The target was a bacterial Sel1 repeat family protein, possibly a single domain of it: MPHNLAALFYSPDGIAPDQGLWITTMTQASIAGSARASFILAEHYHKTDPIQAAEFLEKAKEQNYEKFDHRFYQEIVALRERMGG

The starting binder was a nanobody, numbered here sequentially along its chain: QVQLQESGGGLVQAGSSLRLACAATGSFRFILEMGWYRQAPGKQRGMVAIIYILGSTFYADSVKGRFTISRDNAKNTVYLQMNSLKPEDTATYYCHADVFLNAGGVIVEYDYWGQGTQVTVSS

The site was largely helical. Binder Phe30 and Leu32 in CDR1, with Phe100 in CDR3, covered a mostly nonpolar surface that included target Trp22, Thr25, Met26, Ala29 and Ile40. CDR2 reached from target Phe9 and Tyr10 across Phe39 and Glu43 to Glu75, while binder Glu33 and Asp98 formed salt bridges with target Arg36. Every effect described here rests on how a structure prediction rated the interface, so neither structures nor outcomes were measured. Each variant was made from, and compared with, the best design so far, called the incumbent.

Arg29Ser/Ile53Tyr was computed to be unfavorable. Binder Arg29 had only grazed target Leu21 and Thr25, whereas binder Ile53 had rested against target Phe9 and Ile40. The variant could not be placed reliably on the target. A tyrosine ring may have been too bulky for that space, although its effect could not be separated from the loss of the arginine.

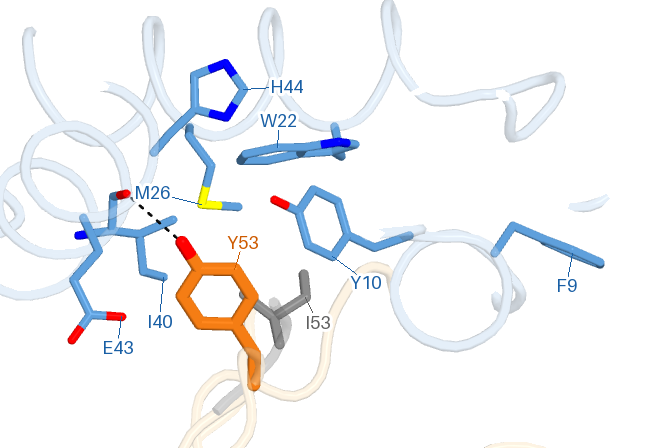
Ile53Tyr is shown near target Phe9 and Ile40, with the old side chain in gray, the new one in orange and target residues in blue. Here and below, any dashes link polar atoms that lie close in one sampled model; the text counts only contacts that most of the models share.

The calculation disfavored Ser27Gly/Tyr52Ile. Binder Ser27 had no stable partner, but Tyr52 had lain against target Phe39 and hydrogen-bonded to target Glu75. No dependable pose emerged. Isoleucine offers neither an aromatic face nor a hydroxyl, which suggested a cost at position 52.

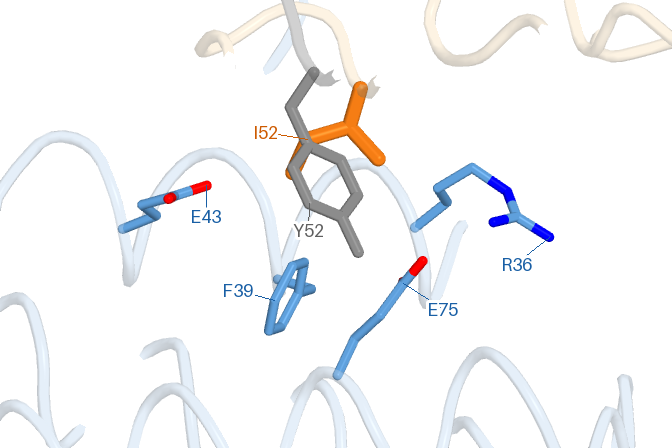
Tyr52Ile is shown with target Arg36, Phe39, Glu43 and Glu75.

Phe30Tyr/Ile53Pro was predicted to bind far more tightly and became the incumbent. Tyr30 kept the contacts of phenylalanine with target Trp22, Thr25 and Met26, and Pro53 retained target Ile40 while giving up Phe9. The binder shifted, and its Tyr52 gained a hydrogen bond to target Arg36 and packing against both Arg36 and Ile40. Proline restricts the backbone and may have settled CDR2 into a shape that presented its neighbor better, but neither substitution was tested alone.

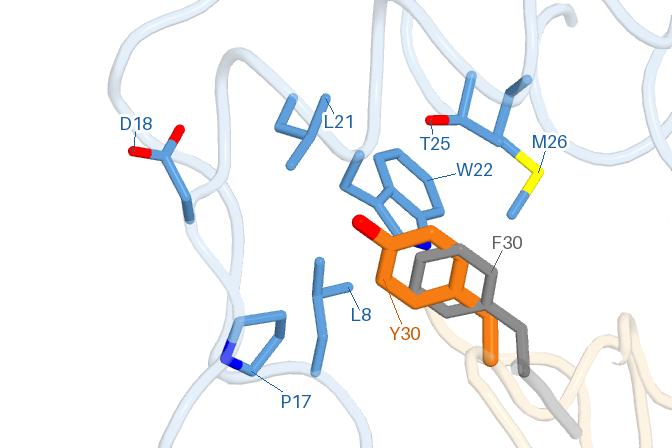
Phe30Tyr is shown beside target Trp22, Thr25 and Met26.

Phe28Tyr/Met34Ile/Ser56Arg was much less likely to bind, by the model. Binder Phe28 and Met34 had touched target Pro12 and Phe9, respectively, and binder Ser56 had made two hydrogen bonds to target Glu43, one involving backbone. Arginine might not have fitted such a close polar contact, but with three substitutions and no trustworthy pose, the cause remained open.

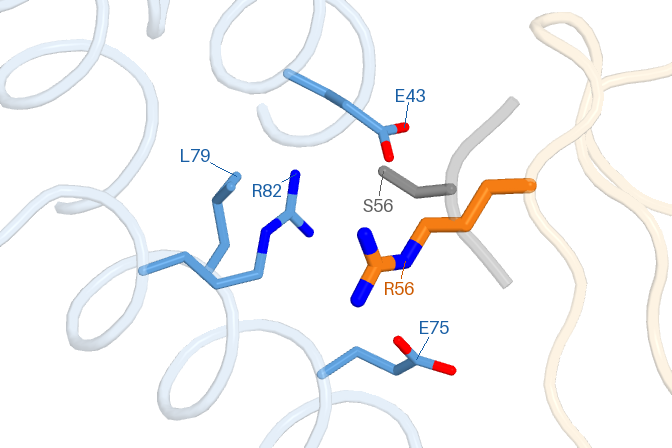
Ser56Arg is shown with target Glu43, Glu75, Leu79 and Arg82.

Tyr30Ala/Ile50His/Phe100Leu was favored by the calculation and was carried forward. Binder Ile50 had scarcely reached target Glu75, whereas histidine packed against it and formed a hydrogen bond, a natural match for a carboxylate. The other two side chains shrank: Ala30 left target Trp22 and only brushed Thr25 and Met26, and Leu100 kept only target Ala29. As the pose moved, binder Leu32 gained packing against target Arg36, while the backbone bond from binder Ser56 to target Glu43 and the contact of binder Phe58 with target Ala78 disappeared. The new polar contact, the altered fit or both apparently outweighed the lost aromatic packing.

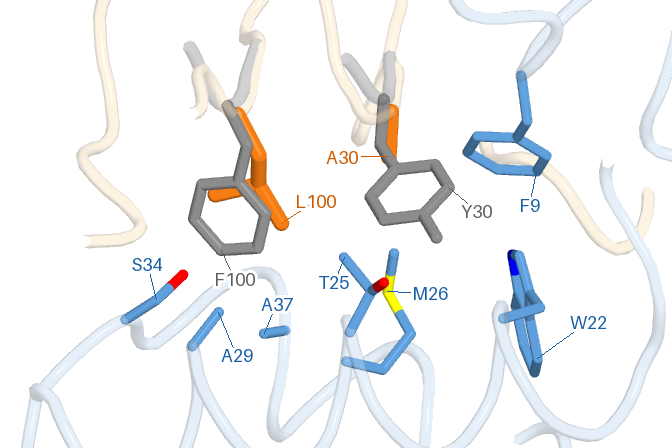
Tyr30Ala and Phe100Leu are shown near target Trp22, Thr25, Met26 and Ala29.

Tyr52Asn/Leu54Phe was computed to be strongly unfavorable. Tyr52 had spanned target Arg36, Phe39 and Ile40 while hydrogen-bonding to Glu75, and the shorter asparagine exchanged all of this for a hydrogen bond to target Glu43. Phe54 preserved the leucine's contacts with target Trp22, Glu43 and His44 and added Pro12 and Ile40, but binder Phe58 lost target Phe39. Broader contact at position 54 did not rescue the variant, perhaps because the aromatic cluster around Phe39 had come apart.

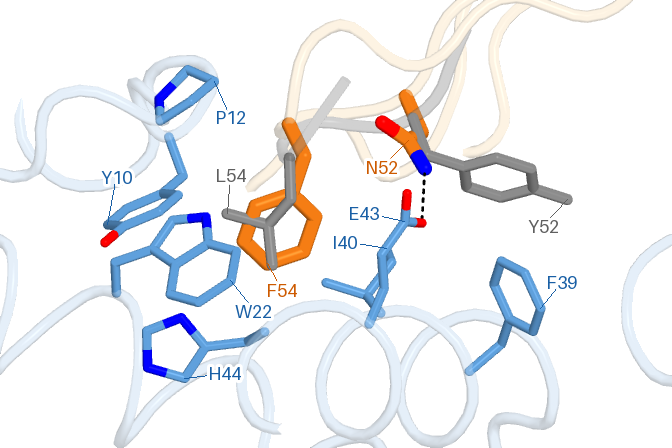
Leu54Phe and Tyr52Asn are shown among target Trp22, Phe39, Ile40, Glu43 and His44.

Tyr59Phe/Ile107Leu left predicted binding essentially unchanged, and the incumbent stayed. Binder position 59 made no lasting contact with either ring. Leu107 settled against target Gln28 and Ala29, which isoleucine had only skimmed, and new contacts elsewhere included a hydrogen bond from binder Tyr37 to target Arg71. The contacts did not explain why these additions brought no benefit.

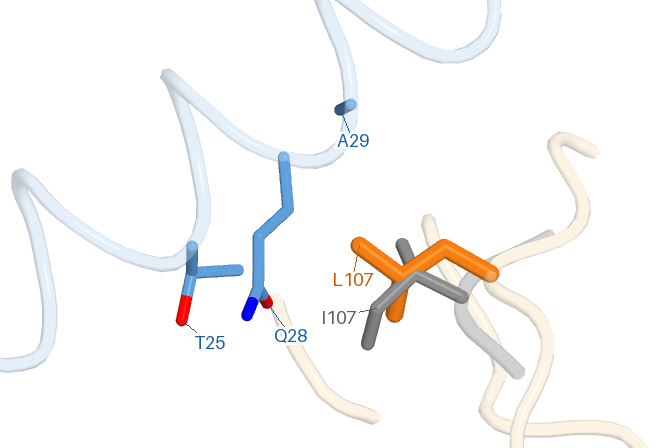
Ile107Leu is shown beside target Thr25, Gln28 and Ala29.

Leu32Arg/Gly55Lys/Leu100Phe was predicted to bind far more weakly. Binder Leu32 had sat among target Met26, Arg36 and Ile40, so arginine would have brought a positive charge into nonpolar packing beside another positive charge. Binder Gly55 had no regular contact, though its flexibility may have mattered, and Phe100 restored the starting residue near target Ala29. Arg32 was a plausible cause, but the variant gave no reliable pose in which to check it.

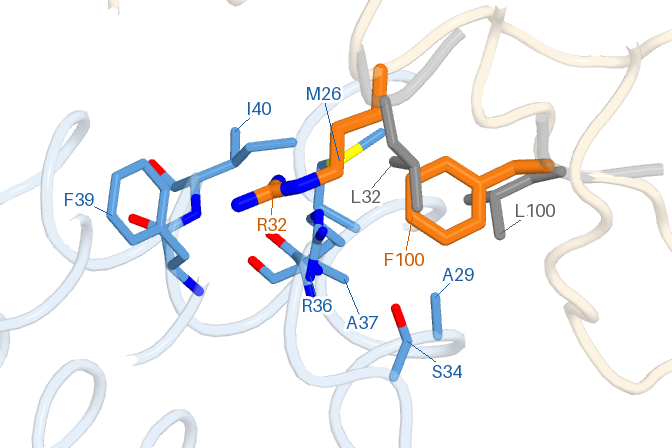
Leu32Arg and Leu100Phe are laid onto the earlier design's pose, near target Met26, Ala29, Arg36 and Ile40.

The calculation strongly disfavored Ser56Arg/Tyr59Phe. Arg56 replaced the serine's hydrogen bond to target Glu43 with a salt bridge, but it also approached the like charge of target Arg82, and binder Phe58 lost its contact with target Phe39. Phe59 again had no steady partner and had already appeared in a neutral variant, which pointed to the arginine. Repulsion and bulk probably cost more than the salt bridge returned.

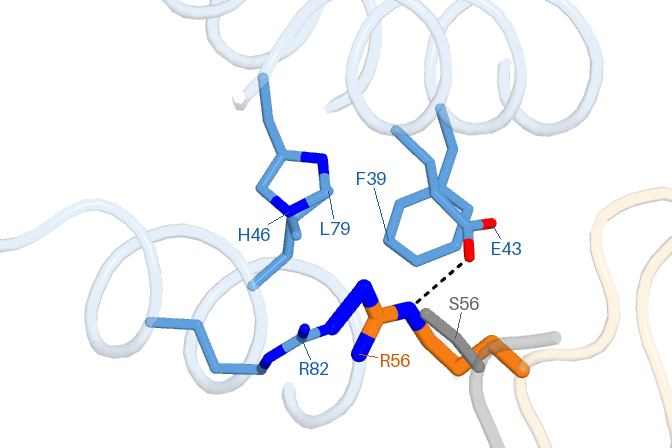
Ser56Arg is shown with target Phe39, Glu43 and Arg82.

By the model, Gly26Ser/Leu54Ile was less likely to bind. Ser26 added only a glancing contact with target Asn4. Ile54 kept target Glu43 and His44 but exchanged Trp22 for Tyr10. Isoleucine branches closer to the backbone than leucine, so shape may have mattered here beyond hydrophobicity alone.

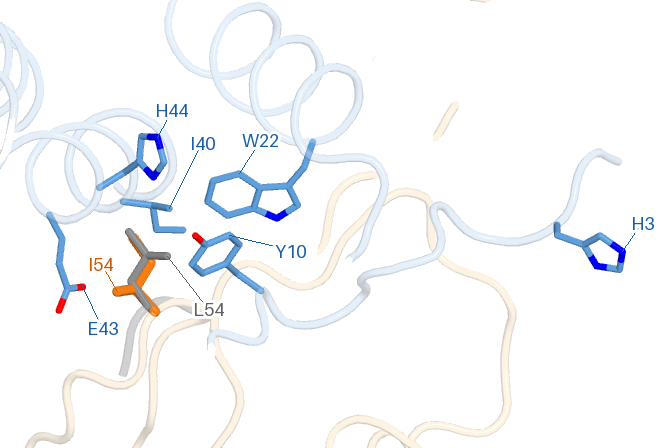
Leu54Ile is shown among target Tyr10, Trp22, Glu43 and His44.

Phe58Lys/Leu100Gly was computed to be highly unfavorable. Binder Phe58 had lain against target Phe39 and Glu75, and binder Leu100 against target Ala29. Although lysine could in principle have paired with the glutamate, no well-defined complex was found. The likely penalty was the removal of nonpolar surface from two loops at once.

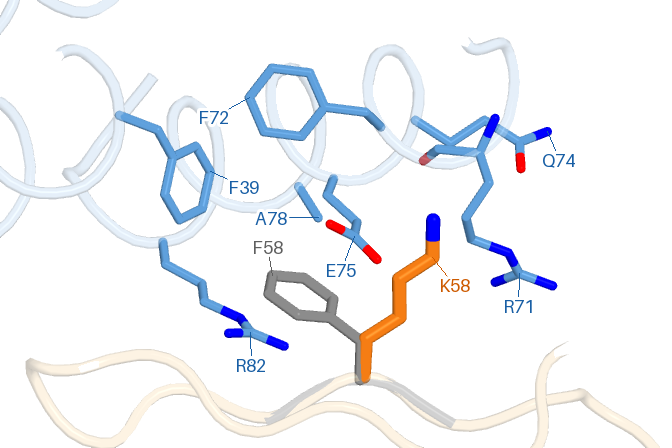
Phe58Lys is laid onto the earlier design's pose, near target Phe39, Glu75, Ala78 and Arg82.

Gly26Leu/Met34Leu was predicted to bind more tightly and replaced the incumbent. Neither leucine made a persistent contact, and binder Met34 had only grazed target Leu8. Elsewhere, binder Leu32 gained target Ala37 and binder Phe58 regained target Ala78, while binder Tyr52 lost target Ile40. Direct contacts did not account for the gain, which may have come from a change in how CDR1 was supported.

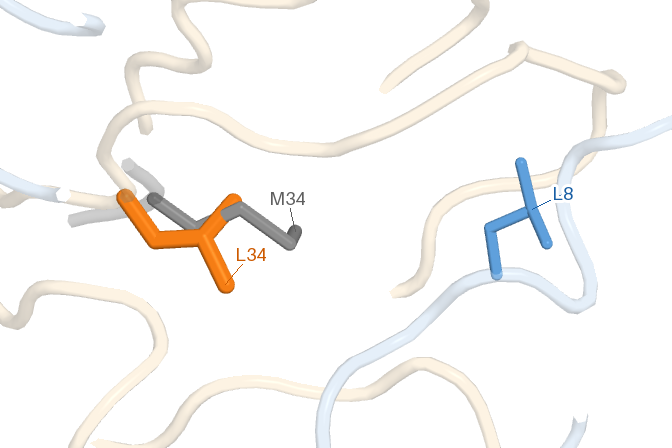
Met34Leu is shown near target Leu8.

Ser27Asn/Leu54Asn was heavily disfavored by the calculation. In the incumbent, Ser27 hydrogen-bonded to target Asn4, and Leu54 nestled among target Tyr10, Trp22, Glu43 and His44. The variant's placement was uncertain. Asparagine is close to leucine in shape, but stripping water from its amide in such aromatic surroundings would probably have been costly.

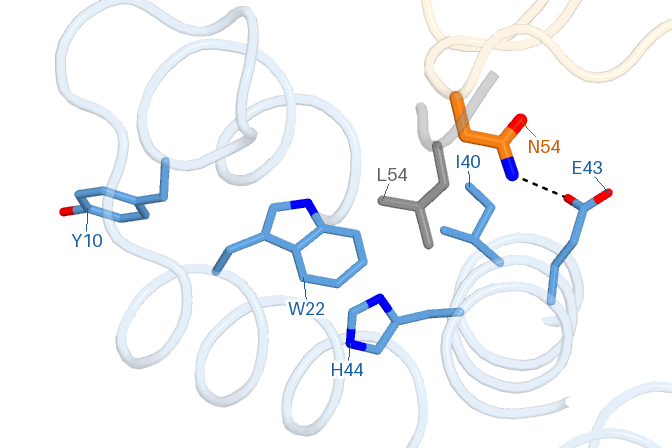
Leu54Asn is shown with target Tyr10, Trp22, Glu43 and His44.

Weaker binding was predicted for Arg29Leu/Leu54Gly. Leu29 still touched target Thr25 but lacked the arginine's hydrogen bond to it and its packing against target Leu21. Gly54 surrendered all of the leucine's packing, and binder Ile31 lost target Phe9. Binder Gly54 and Ser56 gained backbone hydrogen bonds to target Glu43, which may have offset part of the loss.

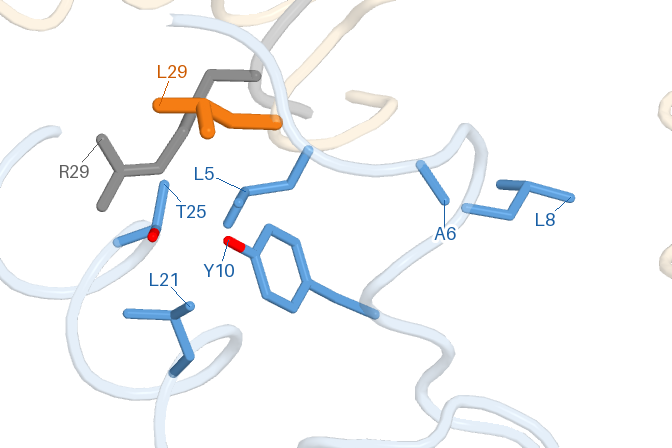
Arg29Leu is shown beside target Leu21 and Thr25.

Ile31Ala/Tyr52Met was far less likely to bind, by the model. Ala31 only brushed target Phe9, where isoleucine had packed. Met52 covered target Arg36, Phe39 and Ile40 but could not donate a hydrogen bond to Glu75. Hydrogen bonds from binder Arg29 to target Thr25 and from binder Thr57 to target Arg82 also vanished. Nonpolar bulk seemed insufficient at position 52, although the alanine may have shared the blame.

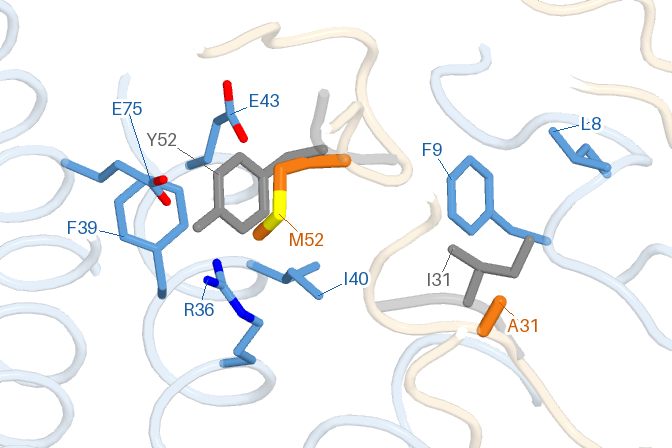
Tyr52Met and Ile31Ala are shown with target Phe9, Arg36, Phe39 and Glu75.

Ser27Asp/Leu32Phe was computed to be very unfavorable. Asp27 lost the hydrogen bond to target Asn4. Phe32 met the same target residues as leucine, Met26, Arg36, Ala37 and Ile40, but the binder moved. Its Arg29 and Glu109 lost hydrogen bonds to target Thr25 and Ser34, and its Ile31 left target Phe9. The larger ring may have displaced the surrounding interface while keeping its own contacts.

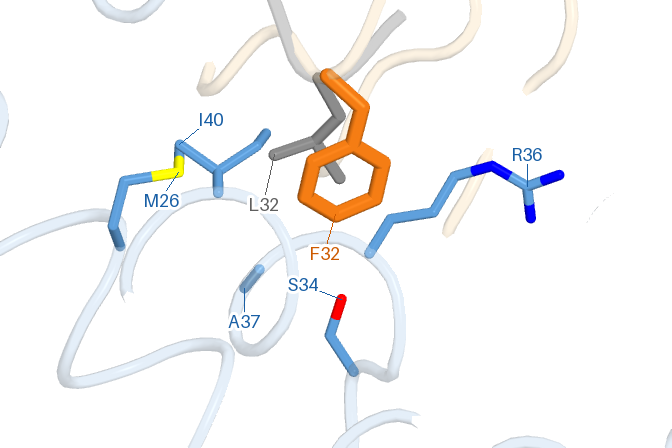
Leu32Phe is shown among target Met26, Arg36, Ala37 and Ile40.

The best design overall carried Gly26Leu/Phe30Ala/Met34Leu/Ile50His/Ile53Pro/Phe100Leu. Its interface was modelled with confidence, and it was predicted to bind far more tightly than the starting nanobody.

Its sequence was: QVQLQESGGGLVQAGSSLRLACAATLSFRAILELGWYRQAPGKQRGMVAHIYPLGSTFYADSVKGRFTISRDNAKNTVYLQMNSLKPEDTATYYCHADVLLNAGGVIVEYDYWGQGTQVTVSS

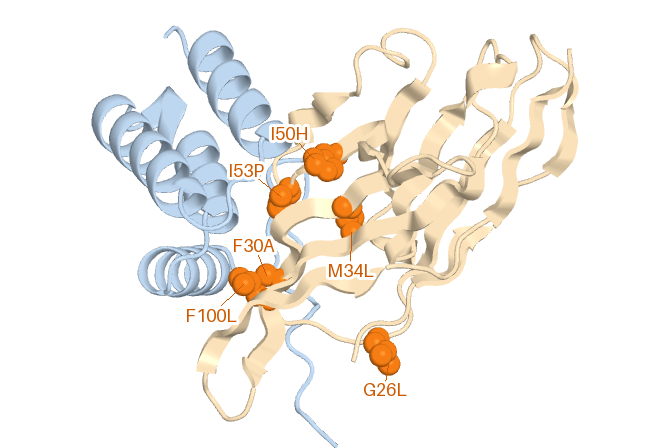
The whole final complex is shown with the target in pale blue, the binder in pale orange and the side chains that differ from the start as orange spheres.

Because substitutions always came in groups, the preferences at single positions were inferences. The predictions favored an interface built around binder CDR2, with His50 and Tyr52 hydrogen-bonding to target Glu75 and the rings of binder Tyr52 and Phe58 against target Phe39. They favored proline at 53 beside target Ile40, leucine at 54 against target Trp22 and His44, and a small hydrogen-bond donor at 56 facing target Glu43. In CDR1, aliphatic Ile31 and Leu32 suited target Phe9 and the surface between Met26 and Ile40, and leucines at binder 26 and 34 were favored together without steady contact. Binder Ser27, Arg29, Asp98 and Glu109 supplied polar links to target Asn4, Thr25, Arg36 and Ser34, respectively, while aromatic rings at binder 30 and 100 appeared dispensable. On the binder, the predictions argued against positive charge at 32, 56 or 58, large rings at 32 or 53, and giving up Tyr52 or Leu54, even when the replacement made new contacts of its own.